# Antibody Fv substitutions against the YkoF putative domain

The target was a thiamin/hydroxymethyl pyrimidine-binding YkoF putative domain-containing protein from Bacillota.

Target sequence: MALLTAEVSLYPQKTTNASRIISDSLESLNRYNLQTNVGPISTMLQGTEEEVWAGLKALFDRAREKSEVSMVVTISNAAG

Starting Fv, with heavy (HC) and light (LC) chains each numbered sequentially: VH: EVKLQESGPSLVKPSQTLSLTCSVTGDVKQFNGWSWIRQFPGNRLEYMGFVSINGSAEYNPSLKSRISITRDTSKNQYYLDLNSVTTEDTAVYYCANPSLDYWGQGTTVTVSS VL: DIELTQSPATLSVTPGNSVSISCRASQSDEDEILAKFFFWYQQKSHESPRLLIKYASKLESGIPSRFSGSGSGTDFTLSINSVETEDLAVYFCQQRSPDPTTFGGGTKLEIK

Here is the predicted structure of the unmutated complex.
Amino acid sequence: MALLTAEVSLYPQKTTNASRIISDSLESLNRYNLQTNVGPISTMLQGTEEEVWAGLKALFDRAREKSEVSMVVTISNAAG
Amino acid sequence: EVKLQESGPSLVKPSQTLSLTCSVTGDVKQFNGWSWIRQFPGNRLEYMGFVSINGSAEYNPSLKSRISITRDTSKNQYYLDLNSVTTEDTAVYYCANPSLDYWGQGTTVTVSS
Amino acid sequence: DIELTQSPATLSVTPGNSVSISCRASQSDEDEILAKFFFWYQQKSHESPRLLIKYASKLESGIPSRFSGSGSGTDFTLSINSVETEDLAVYFCQQRSPDPTTFGGGTKLEIK
């Protein structure tokens, strides 16, 4: 199975609790078989196509329950 | 490669707490947590829950009031505590990664007076 | 919870023949992701389960090509072409989404 790498930045809007919303939303990734690296401005995800796409959707869905949110994603199959 | 090994008592009395340890060696850094699964006599499998390396845990609702899964990342050990056991908790207990690709050998626990 | 119903409960087969094992989910999930997180396991006597098929149809590394998986919606199938004596085992289906993870009741494959 080919690996994908995704860099994701999550921007909760119209809220005073942005960092809490981000950290709560990142917990939704735990059930997926993903390597994650949480950085200061973005999070890197790596895994199979199935795990990465499902993880990205879960992340967005969890965040939009709590605020209006923008999510920026860069996806690459050139991981390595 | 990763290797998982369950350990703990093989016999527990009713009403006591069942405590098991999962020890993980090898390429552990590629995994973000560890799960527990049990297999009853007659082959039925039940997913119990998991703990992430960050310490957050999620549990099967059927066990939520009795289960605790914790970790010690410095030892690469992950712990299952199941409170107030009955004979219905007799099973083989496995640890595994969350996507259930890698399983331990399993440890048999009998709940009997 | 998604209930997975396997059929048949037991199969007896002569080596060289082919078999299929069925697994039916009690309902489809929102966004139809059940097939994306559907798995098949083999468990031989006194062993832990071994992953055979991931994501409904993808063969796990190291598994013989005589094993295959298919399915969509709520109906999934594990096929074993030209069964060998080493295939004596119990076979389980498993879904990982939606929560909680559930397993089928198992299908015991016996050799005639």

All structures here were modelled, so every effect on binding is a prediction rather than a measurement.

## HC Q30->S / HC F50->Q / LC K58->V

The predicted binding change for HC Q30->S / HC F50->Q / LC K58->V was a large decrease. In the starting design, HC Q30 had rested against target Q35, HC F50 against target N30 and LC K58 against target M1. The mutant could not be placed reliably. Losing the CDR-H2 aromatic ring may have mattered, but no substitution was isolated.

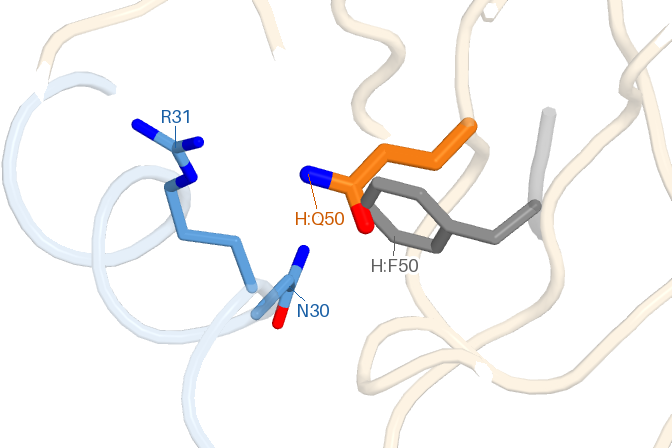
HC F50->Q near target N30 and R31, with the old side chain gray, the new one orange and target residues blue. The close-ups each come from a single predicted structure, whose polar contacts are dashed; the description keeps to bonds found in a majority of the models.

## LC F37->Y / LC K54->R

LC F37->Y / LC K54->R was predicted to weaken binding severely. LC F37, in CDR-L1, had packed against target Y32 and A54, while framework LC K54 only grazed target M1. No dependable pose emerged. An added hydroxyl might have been hard to bury at LC 37, though the arginine could also have been responsible.

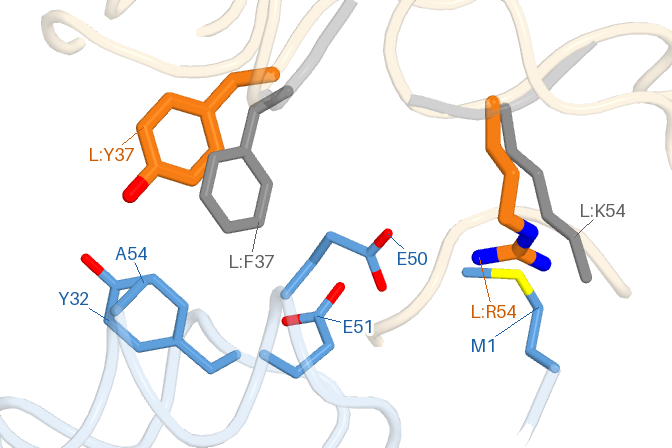
LC F37->Y / LC K54->R overlaid on the earlier pose, near target M1, Y32 and A54.

## LC S97->T

All told, the LC S97->T mutant was predicted to bind more strongly, and it became the baseline. The CDR-L3 serine had brushed target R31, and threonine brushed Y32 as well. Elsewhere, HC S56 gained a hydrogen bond to target E27. With so little changed locally, the extra methyl may have acted by adjusting how the Fv sat.

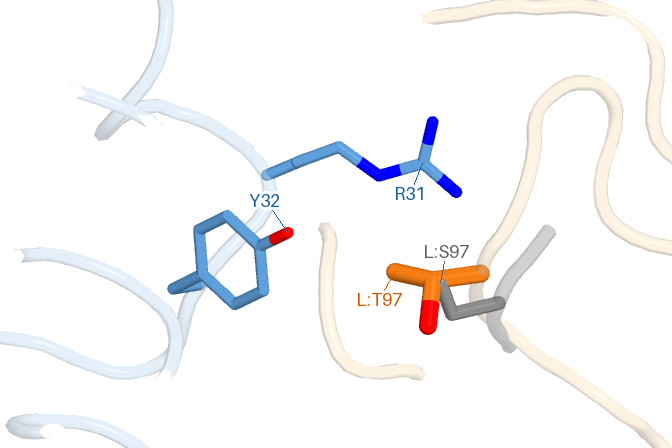
LC S97->T beside target R31 and Y32.

## LC R96->L

The short version for LC R96->L: much worse predicted binding. This CDR-L3 arginine had formed a salt bridge with target E51 and a backbone hydrogen bond to target R31, whereas leucine only skimmed R31. Salt bridges from HC E58 to target R62 and LC D99 to target R31 also disappeared. On this baseline, leucine apparently offered too little packing to repay those losses.

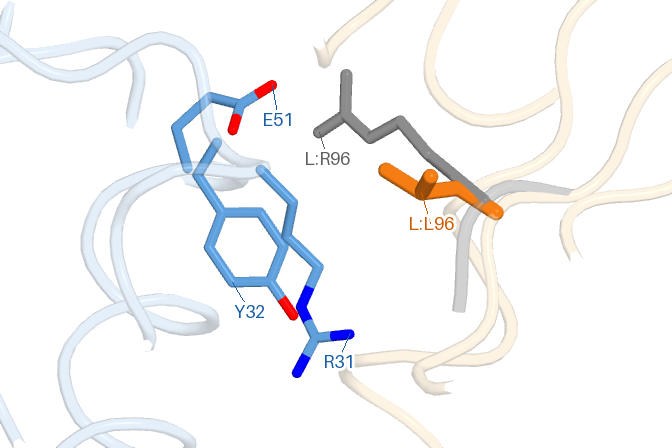
LC R96->L with target R31, Y32 and E51.

## HC S99->P / LC K54->R / LC Y55->H

With HC S99->P / LC K54->R / LC Y55->H, modelled affinity fell steeply. LC Y55, in CDR-L2, had lain against target E50 and E51 and hydrogen-bonded to E51. HC S99 had only light contact with target R31 and N33, as LC K54 had with target M1. The mutant's pose was uncertain. The shorter histidine might have missed E51, or proline might have distorted CDR-H3.

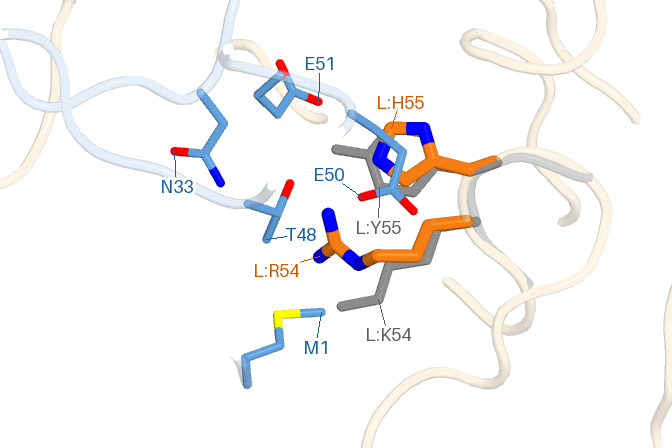
LC Y55->H and LC K54->R overlaid on the earlier pose, near target M1, E50 and E51.

## HC N32->L / HC S52->T / LC Y55->F

For HC N32->L / HC S52->T / LC Y55->F, the computed change in binding was a sharp drop. HC N32 and HC S52 had both sat against target N30. No trustworthy pose was found. Phenylalanine lacks the hydroxyl suited to bonding with target E51, and leucine lacks asparagine's amide, so lost polar groups were a plausible cause.

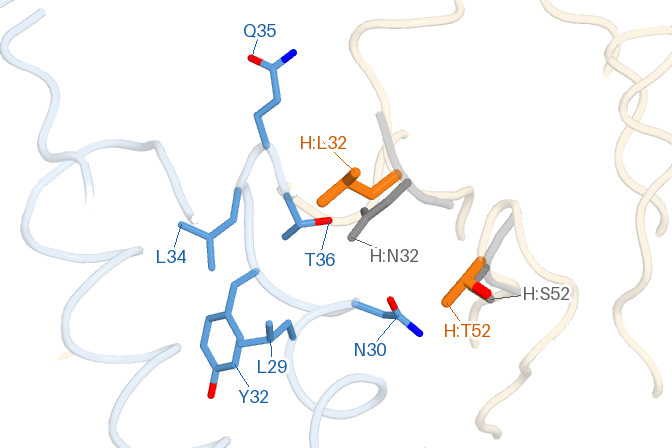
HC N32->L and HC S52->T overlaid on the earlier pose, near target N30 and L34.

## HC Q30->S / LC L34->F / LC A35->R

HC Q30->S / LC L34->F / LC A35->R strengthened predicted binding, and all three were carried forward. In CDR-L1, LC L34 had covered target A54 and K57, and phenylalanine extended to A58. Neighbouring LC I33 moved from target W53 to K57. HC S30 grazed target L34 and Q35, where glutamine had held no lasting contact, and LC 35 made none before or after. Wider coverage of the helix may have helped, but the substitutions were tested together.

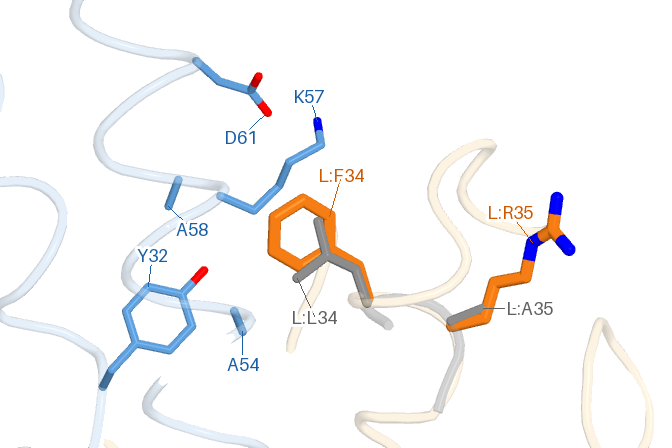
LC L34->F and LC A35->R near target A54, K57 and A58.

## HC P98->H

Overall, the HC P98->H mutant was expected to bind about as well as the baseline, and it was not kept. Histidine preserved this CDR-H3 proline's packing on target R31 and added a hydrogen bond to its backbone. HC K29 gained a hydrogen bond to target Q35, and HC N32 one to the target Y32 backbone. The contacts did not explain the lack of improvement.

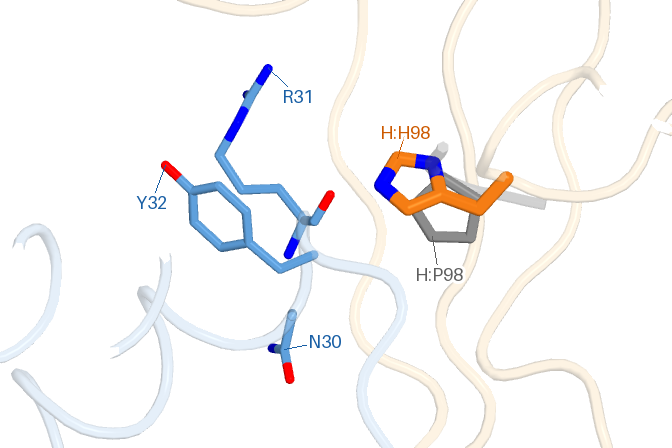
HC P98->H beside target N30, R31 and Y32.

## HC K29->I / HC P98->H / LC R96->L

In brief, HC K29->I / HC P98->H / LC R96->L gave worse predicted binding. HC 29 lost its faint contact with target Q35, and HC H98 again bonded to the target R31 backbone. LC 96 exchanged its salt bridge with target E51 for packing on target Y32 and a backbone hydrogen bond to R31. As histidine alone had been neutral, the cost probably involved the other substitutions.

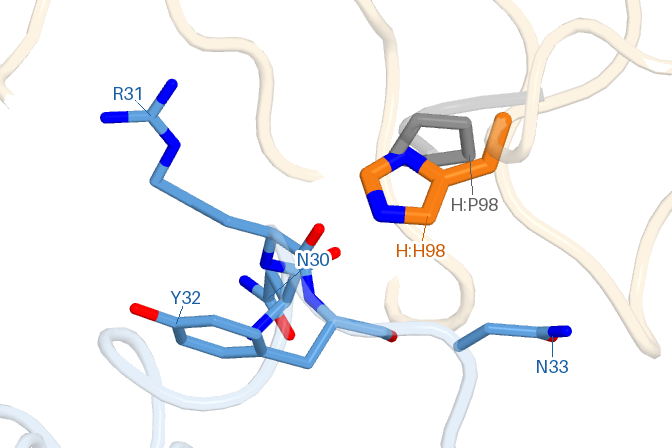
HC P98->H with target N30, R31, Y32 and N33.

## HC N32->L / HC F50->Y / LC K58->H

When the binder carried HC N32->L / HC F50->Y / LC K58->H, its computed affinity plunged. HC N32 had hydrogen-bonded to the target L34 backbone, HC F50 had packed against target N30 and R31, and LC K58 had formed a salt bridge with target E50. The new pose was unresolved. Leucine's side chain cannot hydrogen-bond and histidine is mostly uncharged, so either could have removed a useful anchor.

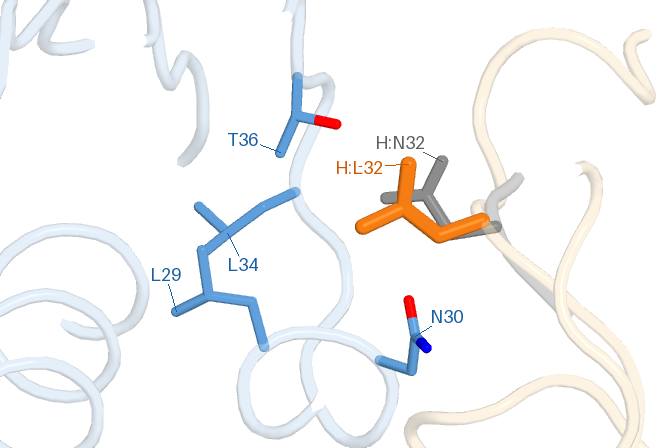
HC N32->L near target N30, L34 and T36.

## LC F37->Y / LC Y55->P / LC R96->K

The predicted effect of LC F37->Y / LC Y55->P / LC R96->K was a large loss of binding. All three original residues had met target E51: LC F37 by packing, LC Y55 by a hydrogen bond and LC R96 by a salt bridge. The model found no convincing placement. Lysine kept the charge, but proline removed both ring and hydroxyl, and the combined changes probably disrupted this cluster.

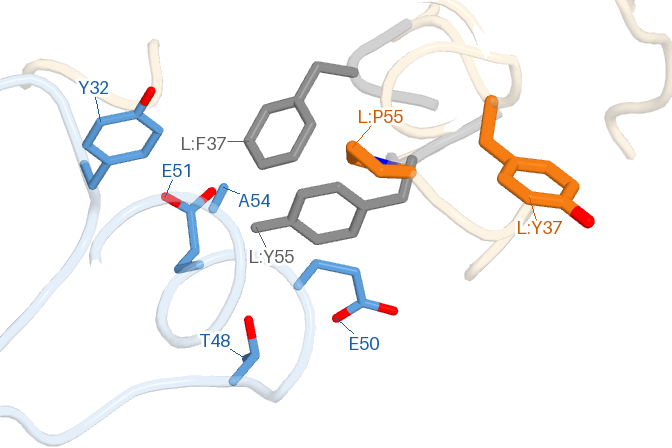
LC F37->Y and LC Y55->P overlaid on the earlier pose, near target Y32, E50 and E51.

## LC F34->W

LC F34->W weakened modelled binding. Tryptophan covered the same target residues as phenylalanine (A54, K57 and A58), while LC I33 lost its packing on K57. The larger ring seemed to disturb its neighbour without reaching any new surface.

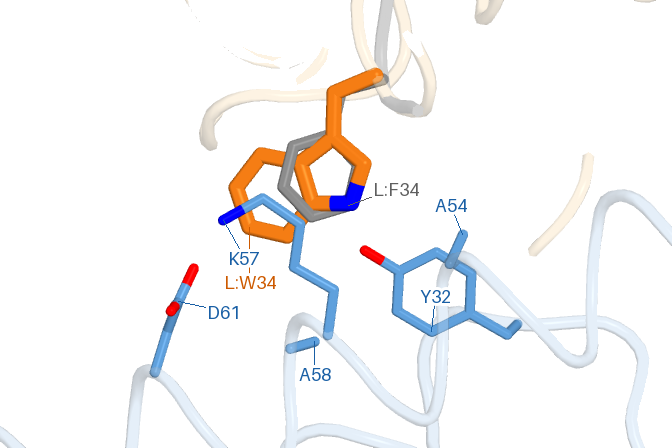
LC F34->W against target A54, K57 and A58.

## LC R96->L / LC P100->S

On balance, the LC R96->L / LC P100->S mutant was predicted to bind more tightly, and it became the baseline. Leucine gave up the salt bridge to target E51 but settled against target R31 and Y32. LC S100 brushed R31, where proline had made no stable contact, and LC K58 stopped packing on target E50. Since leucine had fared poorly in earlier mutants, removing proline may have freed CDR-L3 to seat it, though serine was never tested alone.

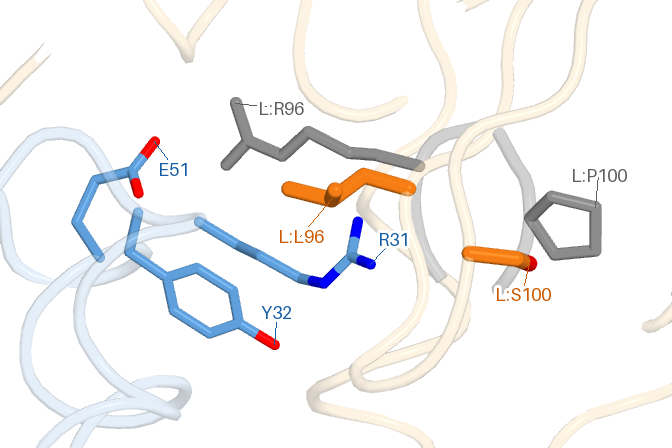
LC R96->L / LC P100->S with target R31, Y32 and E51.

## LC A56->L

The summary for LC A56->L: essentially no predicted change, and the baseline stayed. Neither side chain at this CDR-L2 position held a contact with the target, so the added bulk presumably had nothing to engage.

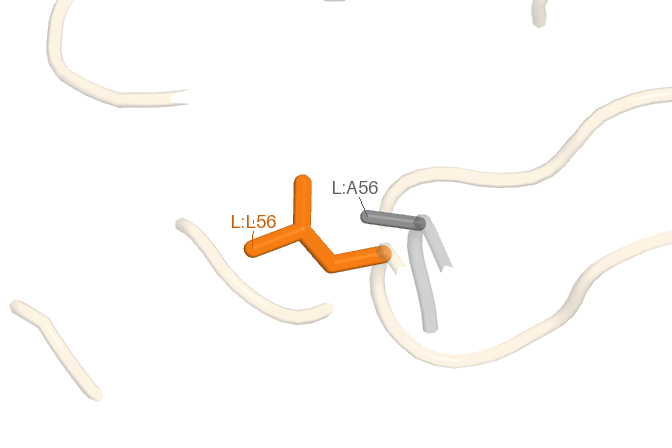
LC A56->L, with no target residue near enough to draw.

## HC S52->T / HC P98->H / LC A56->L

With HC S52->T / HC P98->H / LC A56->L, expected affinity rose, and all three were kept. In CDR-H2, threonine turned serine's glancing contact with target N30 into packing. HC H98 bonded to the N30 backbone and leaned on target R31, both of which proline had only grazed. HC N32 gained packing on target N33, LC L96 lost it on R31, and LC L56 still made no steady contact. Histidine and leucine had each been neutral alone, which suggested a role for threonine or the combination.

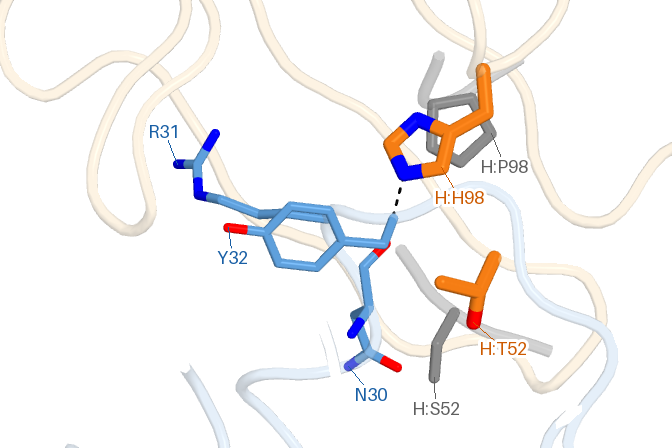
HC P98->H and HC S52->T around target N30, R31 and Y32.

## HC N32->P / HC S99->P / LC D99->P

The modelled binding change for HC N32->P / HC S99->P / LC D99->P was a large decrease. HC P32 packed on target N33 and L34 but lost the hydrogen bond to the L34 backbone. HC P99 loosened its contact with N33, and LC P99 lost the backbone hydrogen bond to target R31. HC H98 shifted its bonding from target N30 to R31 and N33, and LC L96 left target Y32. Proline is rigid and lacks a backbone NH, which probably suited these hydrogen-bonding loops poorly.

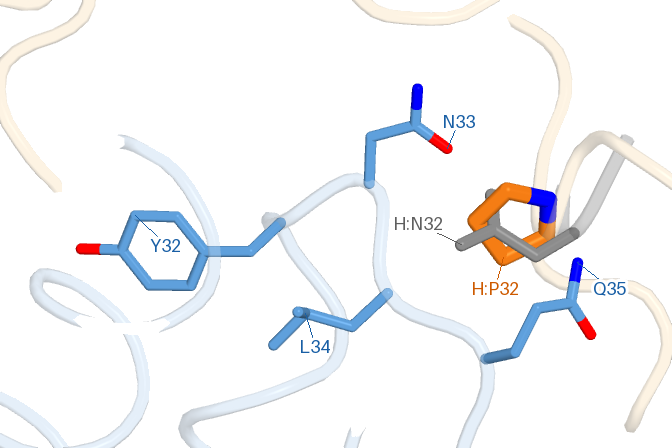
HC N32->P beside target N33, L34 and Q35.

## Final design

The best design carried HC Q30->S / S52->T / P98->H and LC L34->F / A35->R / A56->L / R96->L / S97->T / P100->S. It had a confidently modelled interface and was predicted to bind far better than the start.

Final sequence: VH: EVKLQESGPSLVKPSQTLSLTCSVTGDVKSFNGWSWIRQFPGNRLEYMGFVTINGSAEYNPSLKSRISITRDTSKNQYYLDLNSVTTEDTAVYYCANHSLDYWGQGTTVTVSS VL: DIELTQSPATLSVTPGNSVSISCRASQSDEDEIFRKFFFWYQQKSHESPRLLIKYLSKLESGIPSRFSGSGSGTDFTLSINSVETEDLAVYFCQQLTPDSTTFGGGTKLEIK

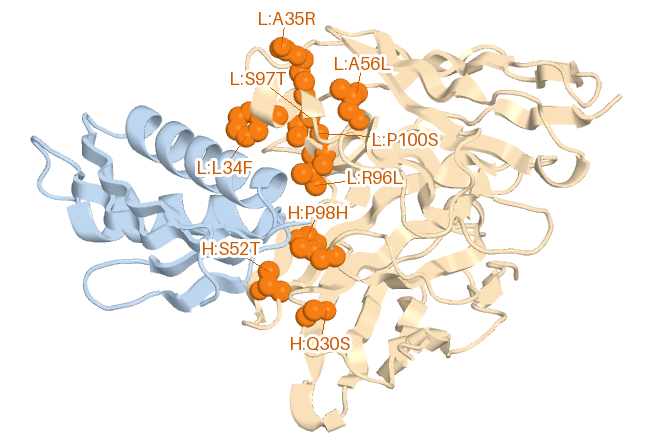
The final complex, with the target pale blue, the binder pale orange and side chains that differ from the start as orange spheres.

## What the predictions favored

Along target N30 to Q35, the predictions favored hydrogen-bonding partners with close packing. HC N32 and HC H98 bonded to the target backbone, while HC F50 and HC T52 covered N30. Target R31 was met by acidic HC E58 and by hydrogen bonds from CDR-L3.

On the target helix from E50 to A58, they favored nonpolar side chains at LC I33, F34 and F37, with charged or polar partners alongside: LC D31 for K57, LC K58 for E50 and LC Y55 for E51. LC L96 on target Y32 was favored only together with LC S100.

They disfavored tryptophan at LC 34 and the combined prolines at HC 32, HC 99 and LC 99. Every mutant replacing HC N32, HC F50, LC F37, LC Y55 or LC K58, or carrying LC K54->R, was predicted to bind far worse. Those substitutions always came with others, so these residues looked worth preserving, but their individual importance remained uncertain.